The target was the protein-tyrosine-phosphatase-like N-terminal domain-containing protein from Raineyella.

Target sequence: MDAERDRLISQIVRELTPGYRGVFDPDQIATVVNDAWDLLEHHSTINSYLPNLVTRRAREQLAALTAV

Starting nanobody, numbered sequentially along the chain: DVQLVESGGGLVNPGGSLRLSCAASGRRTSFLGTGWFRQAPGKEREFVVAIFLNGRTRDAVSLEGRFTISRDNAKNTVYLQINSLRPEDTAVYYCASALRVPPDLSFGPEDAHYWGQGTLVTVSS

Modelled complex:
Amino acid sequence: MDAERDRLISQIVRELTPGYRGVFDPDQIATVVNDAWDLLEHHSTINSYLPNLVTRRAREQLAALTAV
Amino acid sequence: DVQLVESGGGLVNPGGSLRLSCAASGRRTSFLGTGWFRQAPGKEREFVVAIFLNGRTRDAVSLEGRFTISRDNAKNTVYLQINSLRPEDTAVYYCASALRVPPDLSFGPEDAHYWGQGTLVTVSS
């Protein structure tokens, strides 16, 4: 459970990192991804494909943080 | 699990200054946003100031910049510096962390996922 989550989060962070070079470091991206995972995992929604939902939410949150 | 603990509250004179601390511990010690709210007797909890993952901050315009937030990542602690204290600043101050950020970077109580127990600030009249 934790090992599978850690593996998937690491993969998501690696996929997101190149698009935010110079803006967010990988640890910051990992924070956003973990927050998205915690929110979506504890939601009442029954969706078994969390990694895709987490990735989409992480992109939205990173965009919100960089908006002017 | 996740714990936020406020400290630094107390009795202060008008015009004085005070620094509050919010220490995070447990499974998560870094958050997309961390902010301070306050609740005076008989009033709703209101937003004071927040700091976000990228270091950007937002404060309530009505507080005229008297409230400054900062973060020490090495200590997993967020600070609230309160200057030029007034009797109307008397309230319980709560630390809160956000797991999501609306596009306009607003930070209301509905955006917070974790809350501290609060620390009382009393400004003598």
């Amino acid at each position: 459970m934790d090992a599978e989550r850690d593996r998937l989060i690491s993969q998501i962070v690696r996929e997101l990192t190149p698009g935010y070079r110079g803006v967010f470091d990988p640890d910051q991206i990992a924070t956003v991804v973990n927050d998205a995972w915690d929110l979506l995992e504890h939601h009442s929604t029954i969706n078994s494909y969390l990694p895709n939902l987490v990735t989409r939410r992480a992109r939205e949150q990173l965009a919100a943080l960089t908006a002017v | 699990d996740v714990q936020l603990v406020e400290s630094g509250g107390g009795l202060v004179n008008p015009g004085g200054s005070l620094r509050l601390s919010c220490a995070a511990s447990g499974r998560r010690t870094s958050f997309l946003g961390t902010g301070w709210f306050r609740q005076a007797p008989g009033k709703e909890r209101e937003f004071v100031v927040a700091i976000f993952l990228n270091g950007r901050t937002r404060d309530a315009v009505s507080l005229e910049g008297r409230f400054t937030i900062s973060r020490d990542n090495a200590k997993n602690t967020v600070y609230l510096q309160i200057n030029s204290l007034r009797p109307e600043d008397t309230a319980v101050y709560y630390c809160a962390s956000a797991l999501r950020v609306p596009p306009d970077l607003s930070f209301g109580p509905e955006d917070a996922h974790y809350w501290g127990q609060g620390t009382l600030v009393t400004v003598s009249s």

Every structure and binding outcome described here came from computation, not from experiment.

Round 1 tried V101I + L105I in the binder's CDR3. Val101 lay against the target's Leu65 and made a backbone hydrogen bond to its Gln61, while Leu105 had no lasting contact. This form was predicted to perform far better against the target than the starting design. Ile101 kept both interactions and also reached the target's Ala64, and the binder's Ile105 and Phe52 now met the target's Val68. Fuller coverage of this nonpolar patch probably helped, though neither mutation could be credited alone. Both were carried forward.

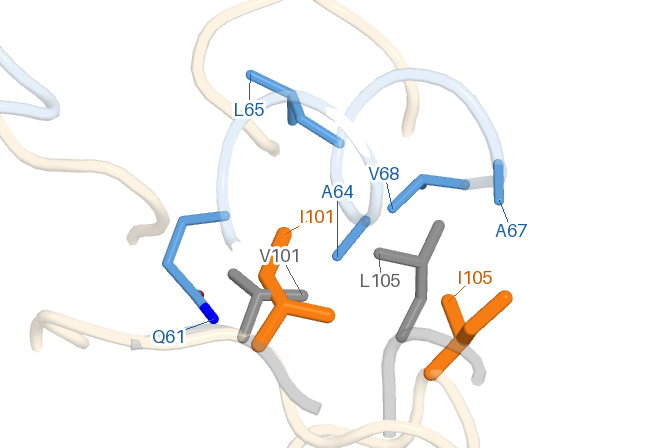
V101I + L105I near the target's Gln61, Ala64, Leu65 and Val68, with old side chains in gray, new ones in orange and target residues in blue. Each close-up shows one of several predicted models, with close polar atoms joined by dashes; a bond that most other predictions lack is treated as absent in the text.

Round 2 paired S30G in CDR1 with N54Q in CDR2. Ser30 hydrogen-bonded to the target's Thr31, and Asn54 rested on the target's Leu65 and bonded to its backbone. Computed against the best design so far, the outcome was negative for binding. Gln54 preserved the asparagine's contacts, but Gly30 had no hydroxyl to offer, and the binder's Leu32 and Leu99 slipped off the target's Leu65 and Leu39, respectively. New contacts formed elsewhere, so the cause was unclear. The pair was dropped.

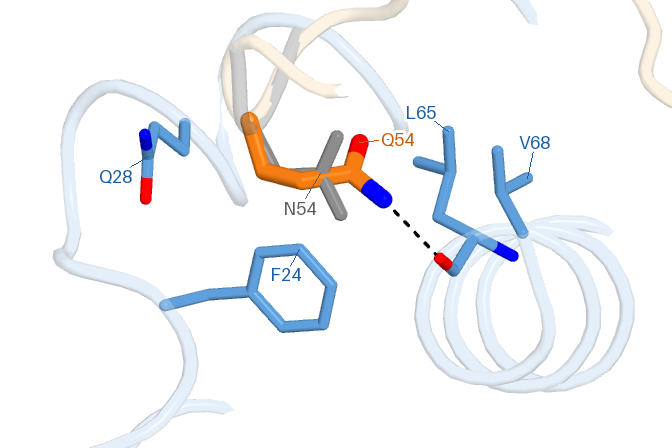
N54Q beside the target's Phe24, Gln28, Leu65 and Val68.

Round 3 combined R27T + R28H + L99K. Both CDR1 arginines formed salt bridges with the target's Asp38, and Arg28 also engaged its Asp35 and Asn34. Leu99, in CDR3, sat against the target's Asp35 and Leu39. With these mutations, predicted binding appeared diminished. Thr27 made no steady contact, His28 only grazed Asp38, and Lys99 traded the leucine's packing for a backbone hydrogen bond to the target's Arg57. Losing the salt bridges to this acidic stretch of helix was a plausible cost, and the set was discarded.

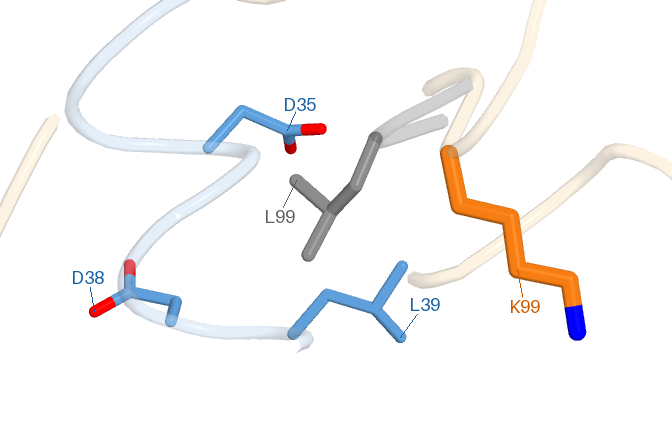
L99K with the target's Asp35, Asp38 and Leu39.

Round 4 made F52S + L53R in CDR2, where Phe52 covered the target's Leu65 and Val68, and Leu53 nestled among its Gln28, Thr31 and Leu65. Placed in the best design so far, the pair shifted predicted binding sharply for the worse. The binder could no longer be positioned reliably, leaving no contacts to inspect. Replacing neighboring hydrophobic side chains with a small polar one and a charged one presumably undermined the packing around Leu65.

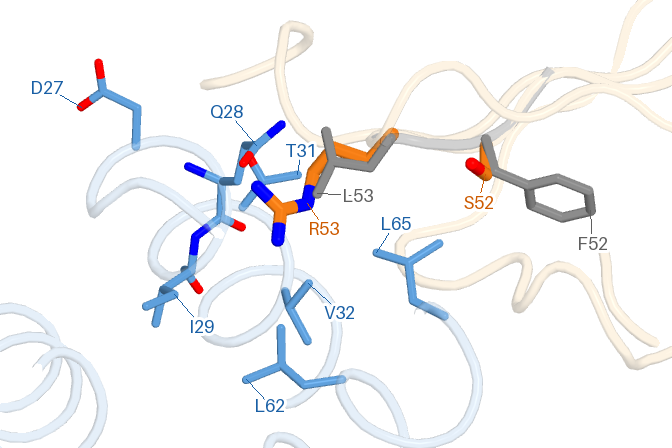
F52S + L53R laid onto the earlier design's pose, near the target's Gln28, Thr31, Val32 and Leu65.

Round 5 tested R28W alone. Besides its salt bridges to the target's Asp35 and Asp38, the binder's Arg28 leaned on the target's Asn34 and hydrogen-bonded to its backbone. The computed verdict was a large loss, with no dependable binding mode. Tryptophan cannot pair with carboxylates as arginine does, and since the His28 variant had still docked, the bulk of the indole may have added to the damage.

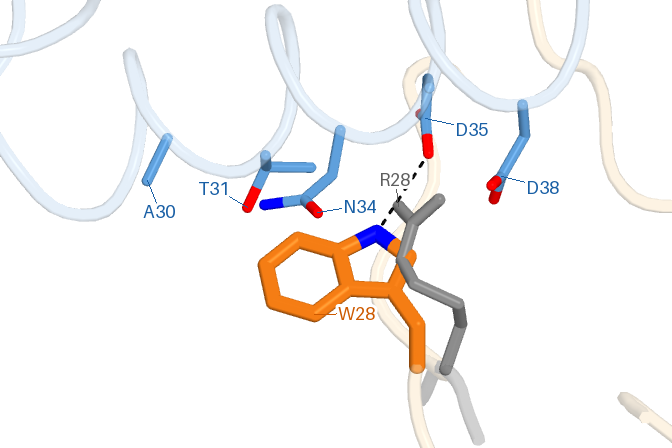
R28W facing the target's Thr31, Asn34, Asp35 and Asp38.

Round 6 touched each CDR with F31L + N54Y + L99I. The binder's Phe31 only brushed the target's Thr31 and Asp35, Asn54 bonded to the backbone of the target's Leu65, and Leu99 contacted its Asp35 and Leu39. The prediction for this trio was strongly unfavorable, and the placement of the binder became uncertain. A large ring at 54 or a β-branched side chain at 99 might have fitted poorly, but the effects could not be separated.

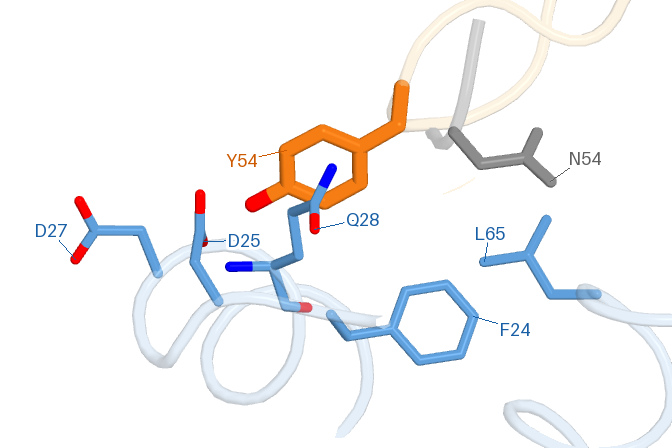
N54Y superimposed on the earlier design's pose, by the target's Phe24, Gln28 and Leu65.

Round 7 took L53R by itself, replacing the leucine that lay between the target's Gln28, Thr31 and Leu65. This form was predicted to perform far worse than the best design so far. Again no trustworthy complex emerged, so the arginine was enough to disrupt the model even with the binder's Phe52 intact. The site seemed to need a compact nonpolar side chain, and tucking a long, charged one into it would be costly.

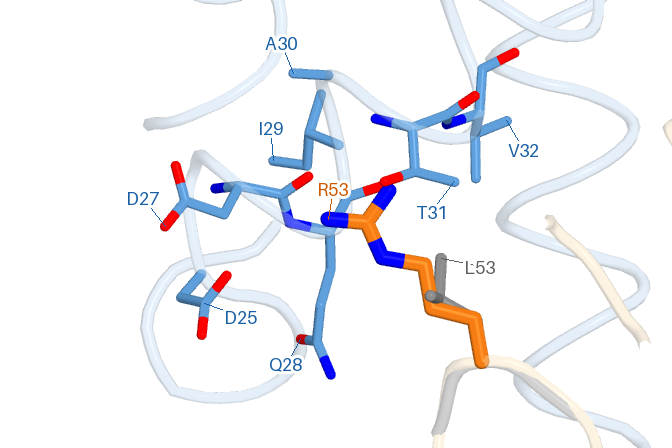
L53R laid onto the earlier design's pose, among the target's Asp27, Gln28, Thr31 and Val32.

Round 8 joined L53W + I101D. Both original residues contacted the target's Leu65, with Leu53 also touching its Gln28 and Thr31, and Ile101 its Ala64 and Gln61. The computed outcome was heavily negative for binding, and the model settled on no convincing arrangement. Tryptophan may have been too large for the leucine's niche, while aspartate would have pressed a charge against a nonpolar surface. Either could have sufficed.

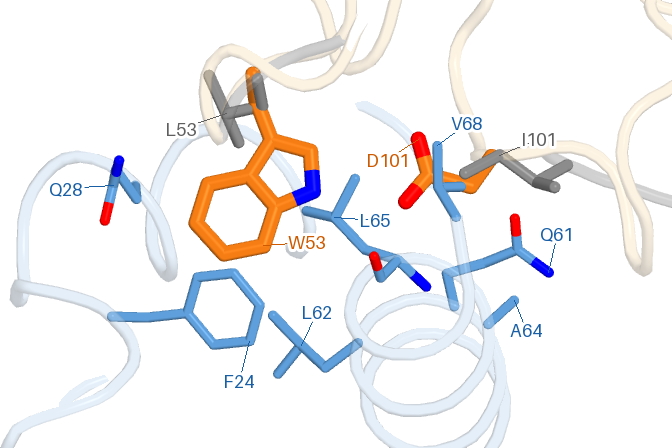
L53W + I101D overlaid on the earlier design's pose, with the target's Gln28, Gln61, Ala64 and Leu65.

Round 9 tried L53D + L99I, altering the leucine beside the target's Gln28, Thr31 and Leu65 and the one against its Asp35 and Leu39. In their presence, modelled binding appeared greatly diminished, and the docking was unreliable. The cost of burying a carboxylate at 53 was the likelier explanation, although the conservative-looking L99I could not be cleared without a test of its own.

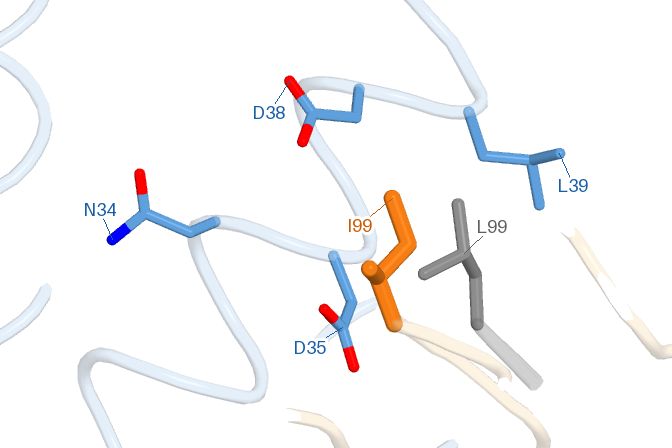
L99I placed on the earlier design's pose, near the target's Asn34, Asp35, Asp38 and Leu39.

Round 10 reversed a CDR1 charge with R27E. The binder's Arg27 formed a salt bridge with the target's Asp38 but also sat near the like-charged target residue Arg5. The mutation moved predicted binding steeply downward, leaving no credible pose. Repulsion from Asp38 probably outweighed any attraction to Arg5, which would also explain why the variant with a neutral threonine here had suffered less.

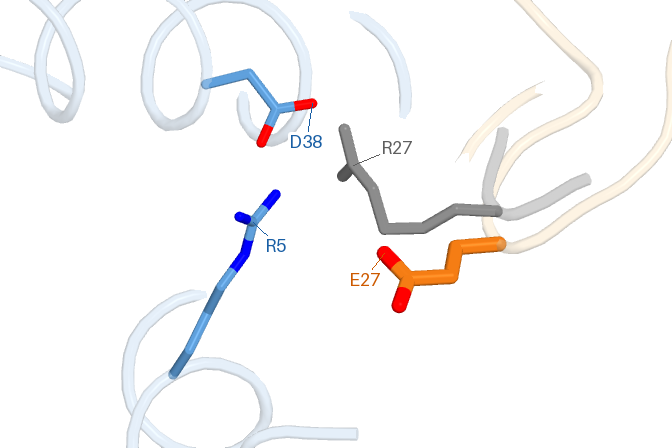
R27E with the target's Arg5 and Asp38.

Round 11 stayed in CDR1 with R27K + R28H + S30A, replacing the arginines that bridged to the target's Asp35 and Asp38 and the serine that bonded to its Thr31. The predicted verdict was a heavy loss, and the binder's position was left unresolved. Lysine kept the charge at 27, but histidine is mostly neutral and alanine has no hydroxyl, so the loop's polar contacts probably weakened together. The contacts did not explain why this fared worse than round 3.

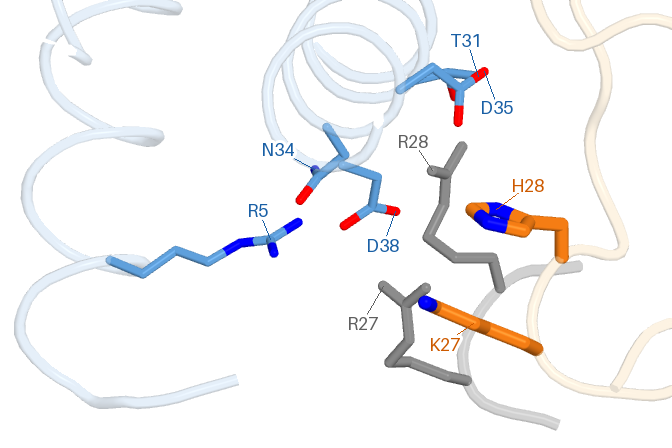
R27K + R28H near the target's Arg5, Asn34, Asp35 and Asp38.

Round 12 brought together R28H + F31N + L53T. The binder's Arg28 paired with the target's Asp35 and Asp38, Phe31 skimmed its Thr31 and Asp35, and Leu53 fitted against its Gln28, Thr31 and Leu65. The computed verdict on binding was very unfavorable, with no well-defined complex. Threonine is shorter and more polar than leucine and may have left the site at 53 underfilled, on top of any lost salt bridges. The round 1 design remained the best design so far.

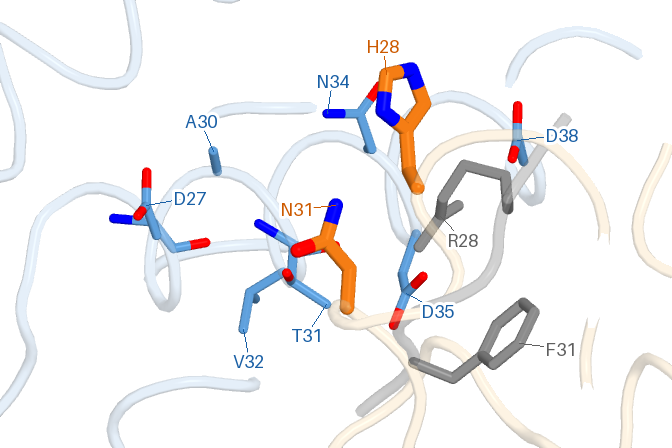
R28H + F31N laid onto the earlier design's pose, beside the target's Thr31, Asn34, Asp35 and Asp38.

Round 13 tested F52Y + R100S + I105G. Phe52 lay over the target's Leu65 and Val68, Ile105 also touched Val68, and Arg100 made only glancing contact with the target's Leu39 and Gln61. This form was predicted to perform better than the best design so far. Tyr52 retained the ring's contacts, while Ser100 and Gly105 touched the target only lightly, and the binder's Ser30 lost its hydrogen bond. The contacts offered no clear explanation, though removing a positive charge near the target's Arg57 may have helped. All three mutations were kept.

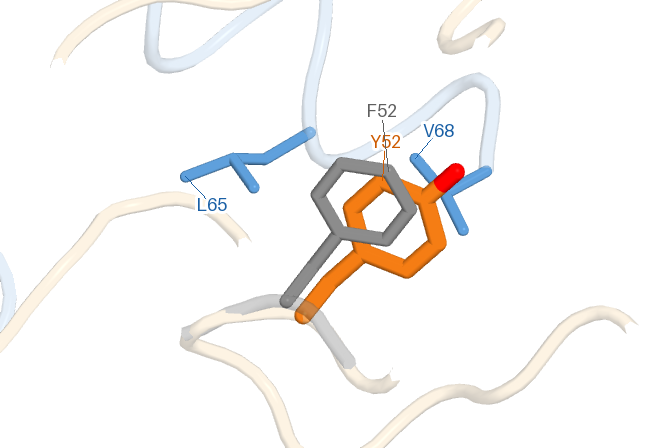
F52Y against the target's Leu65 and Val68.

Round 14 tried S30G alone, at a point when the binder's Ser30 merely skirted the target's Thr31 and Asp35. The computed outcome was positive for binding. Gly30 itself made little contact, but the binder's Arg27 gained a salt bridge to the target's Asp35, and Thr29 took over from Arg28 against the target's Asn34. Both arginines also cleared the target's Arg5. Glycine's flexibility may have let CDR1 settle more comfortably. Unlike in round 2, there was no serine hydrogen bond to lose and no accompanying N54Q. The mutation was carried forward.

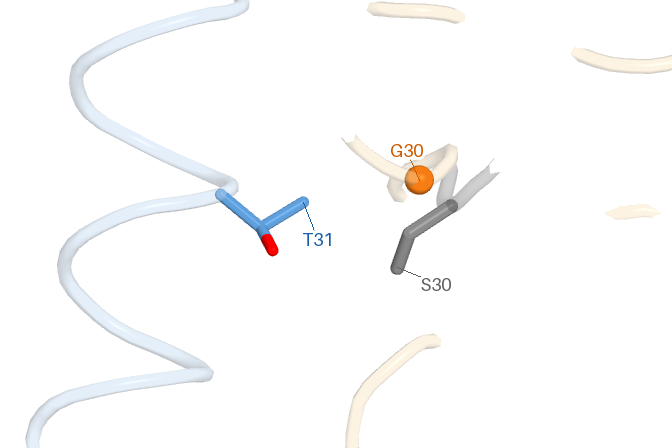
S30G next to the target's Thr31.

Round 15 made F31M + L32F in CDR1. The binder's Phe31 was at the fringe of the target's Thr31 and Asp35, whereas Leu32 sat firmly against its Val32, Asp35 and Gln61. Predicted binding appeared much diminished. Phe32 exchanged Asp35 for the target's Leu65, and Met31 hardly engaged. The binder also lost the bridge from Arg27 to Asp35, the contact of Thr29 with Asn34, and that of Arg58 with the target's Val68. The larger ring may have nudged the loops out of register.

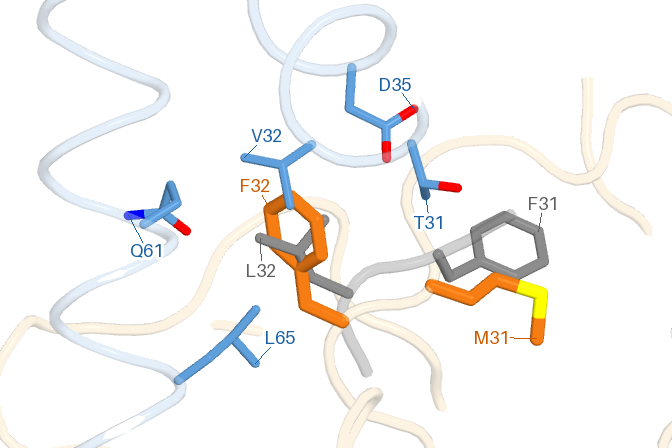
F31M + L32F among the target's Thr31, Val32, Asp35, Gln61 and Leu65.

Round 16 turned to CDR3 with S100T + H113I. Ser100 by now hydrogen-bonded to the target's Arg57, and His113 rested on its Leu39. Introduced into the best design so far, the pair shifted modelled binding very unfavorably. Thr100 met Leu39 instead of bonding to Arg57, and Ile113 lost steady contact. The binder's Arg27, Thr29 and Arg58 shed the same interactions as in the previous round, suggesting that a local change had spread across the interface.

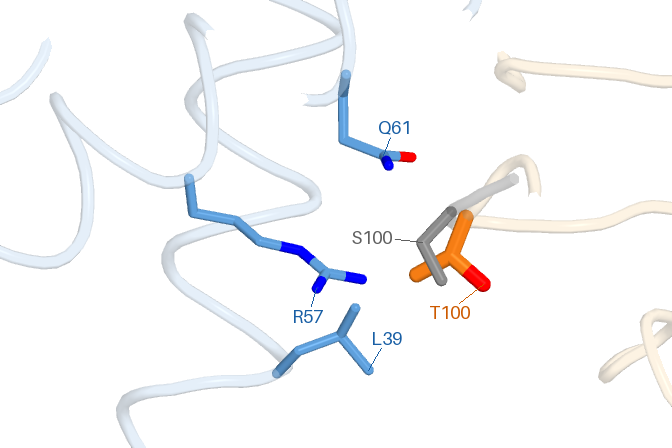
S100T with the target's Leu39, Arg57 and Gln61.

Round 17 combined L32F + H113W, enlarging the leucine that contacted the target's Val32, Asp35 and Gln61 and the histidine on its Leu39. The computed verdict was a large loss. Phe32 reached the target's Leu65 and made a backbone hydrogen bond to Asp35, and Trp113 extended to the target's His42. Yet those same interactions of the binder's Arg27, Thr29 and Arg58 vanished again. Added bulk probably displaced better contacts than it created, although L32F was never tested alone.

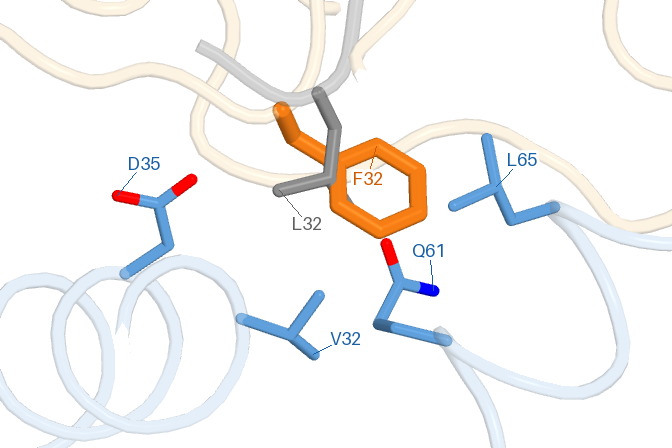
L32F near the target's Val32, Asp35, Gln61 and Leu65.

Round 18 tested Y52A, removing the CDR2 ring that lay against the target's Val68. The binding prediction was strongly unfavorable. Ala52 scarcely reached the target's Leu65, while the binder's Arg56 lost its hydrogen bond to the Val68 backbone and Arg58 lost its contact with that residue. The ring apparently both covered the target's C-terminal end and helped hold it against the neighboring arginines.

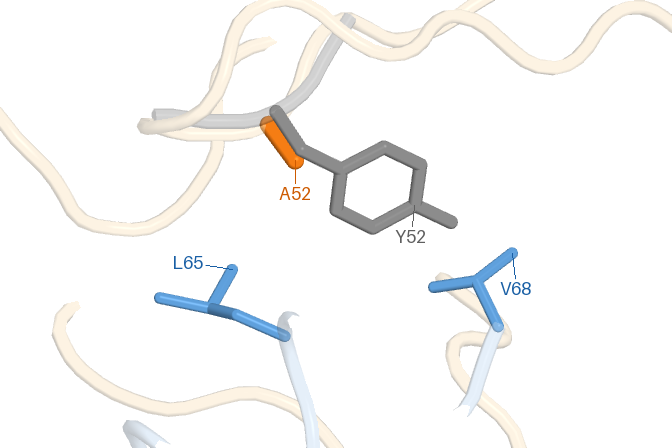
Y52A beside the target's Leu65 and Val68.

The best design overall was the one from round 14, which differed from the start by S30G + F52Y + R100S + V101I + L105G. It had a confidently modelled interface and was predicted to bind far better than the starting nanobody.

Final sequence: DVQLVESGGGLVNPGGSLRLSCAASGRRTGFLGTGWFRQAPGKEREFVVAIYLNGRTRDAVSLEGRFTISRDNAKNTVYLQINSLRPEDTAVYYCASALSIPPDGSFGPEDAHYWGQGTLVTVSS

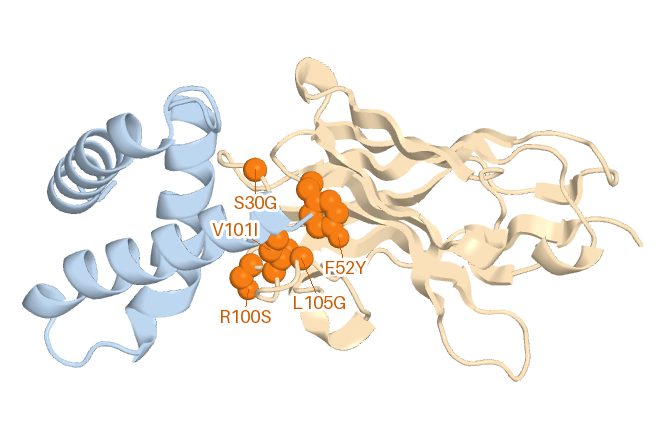
The whole final complex, with the target in pale blue, the binder in pale orange and the side chains that differ from the start as orange spheres.

The predictions favored a binder that covered the target's Ala64, Leu65 and Val68 with well-fitted hydrophobic side chains: an aromatic ring at binder position 52, leucine at 53 and isoleucine at 101. Around these, the binder's Asn54, Arg56 and Arg58 hydrogen-bonded to the target's C-terminal backbone. The target's acidic Asp35 and Asp38 called for positive charge, best supplied by keeping the binder's Arg27 and Arg28, though only Arg27 held steady salt bridges in the final model. Glycine at 30 suited this loop in the later background. The binder's Leu32, Leu99 and His113 completed the packing along the target's Val32, Asp35 and Leu39, and the small Ser100 bonded to the target's Arg57.

The clearest things to avoid, each predicted to be damaging on its own, were an acid at binder position 27, tryptophan at 28, arginine at 53 and loss of the ring at 52. Every other replacement of Leu53, and larger rings at 32 or 113, also fared badly, but only in combinations. Throughout, the models preferred a snug fit and matched charges to extra bulk.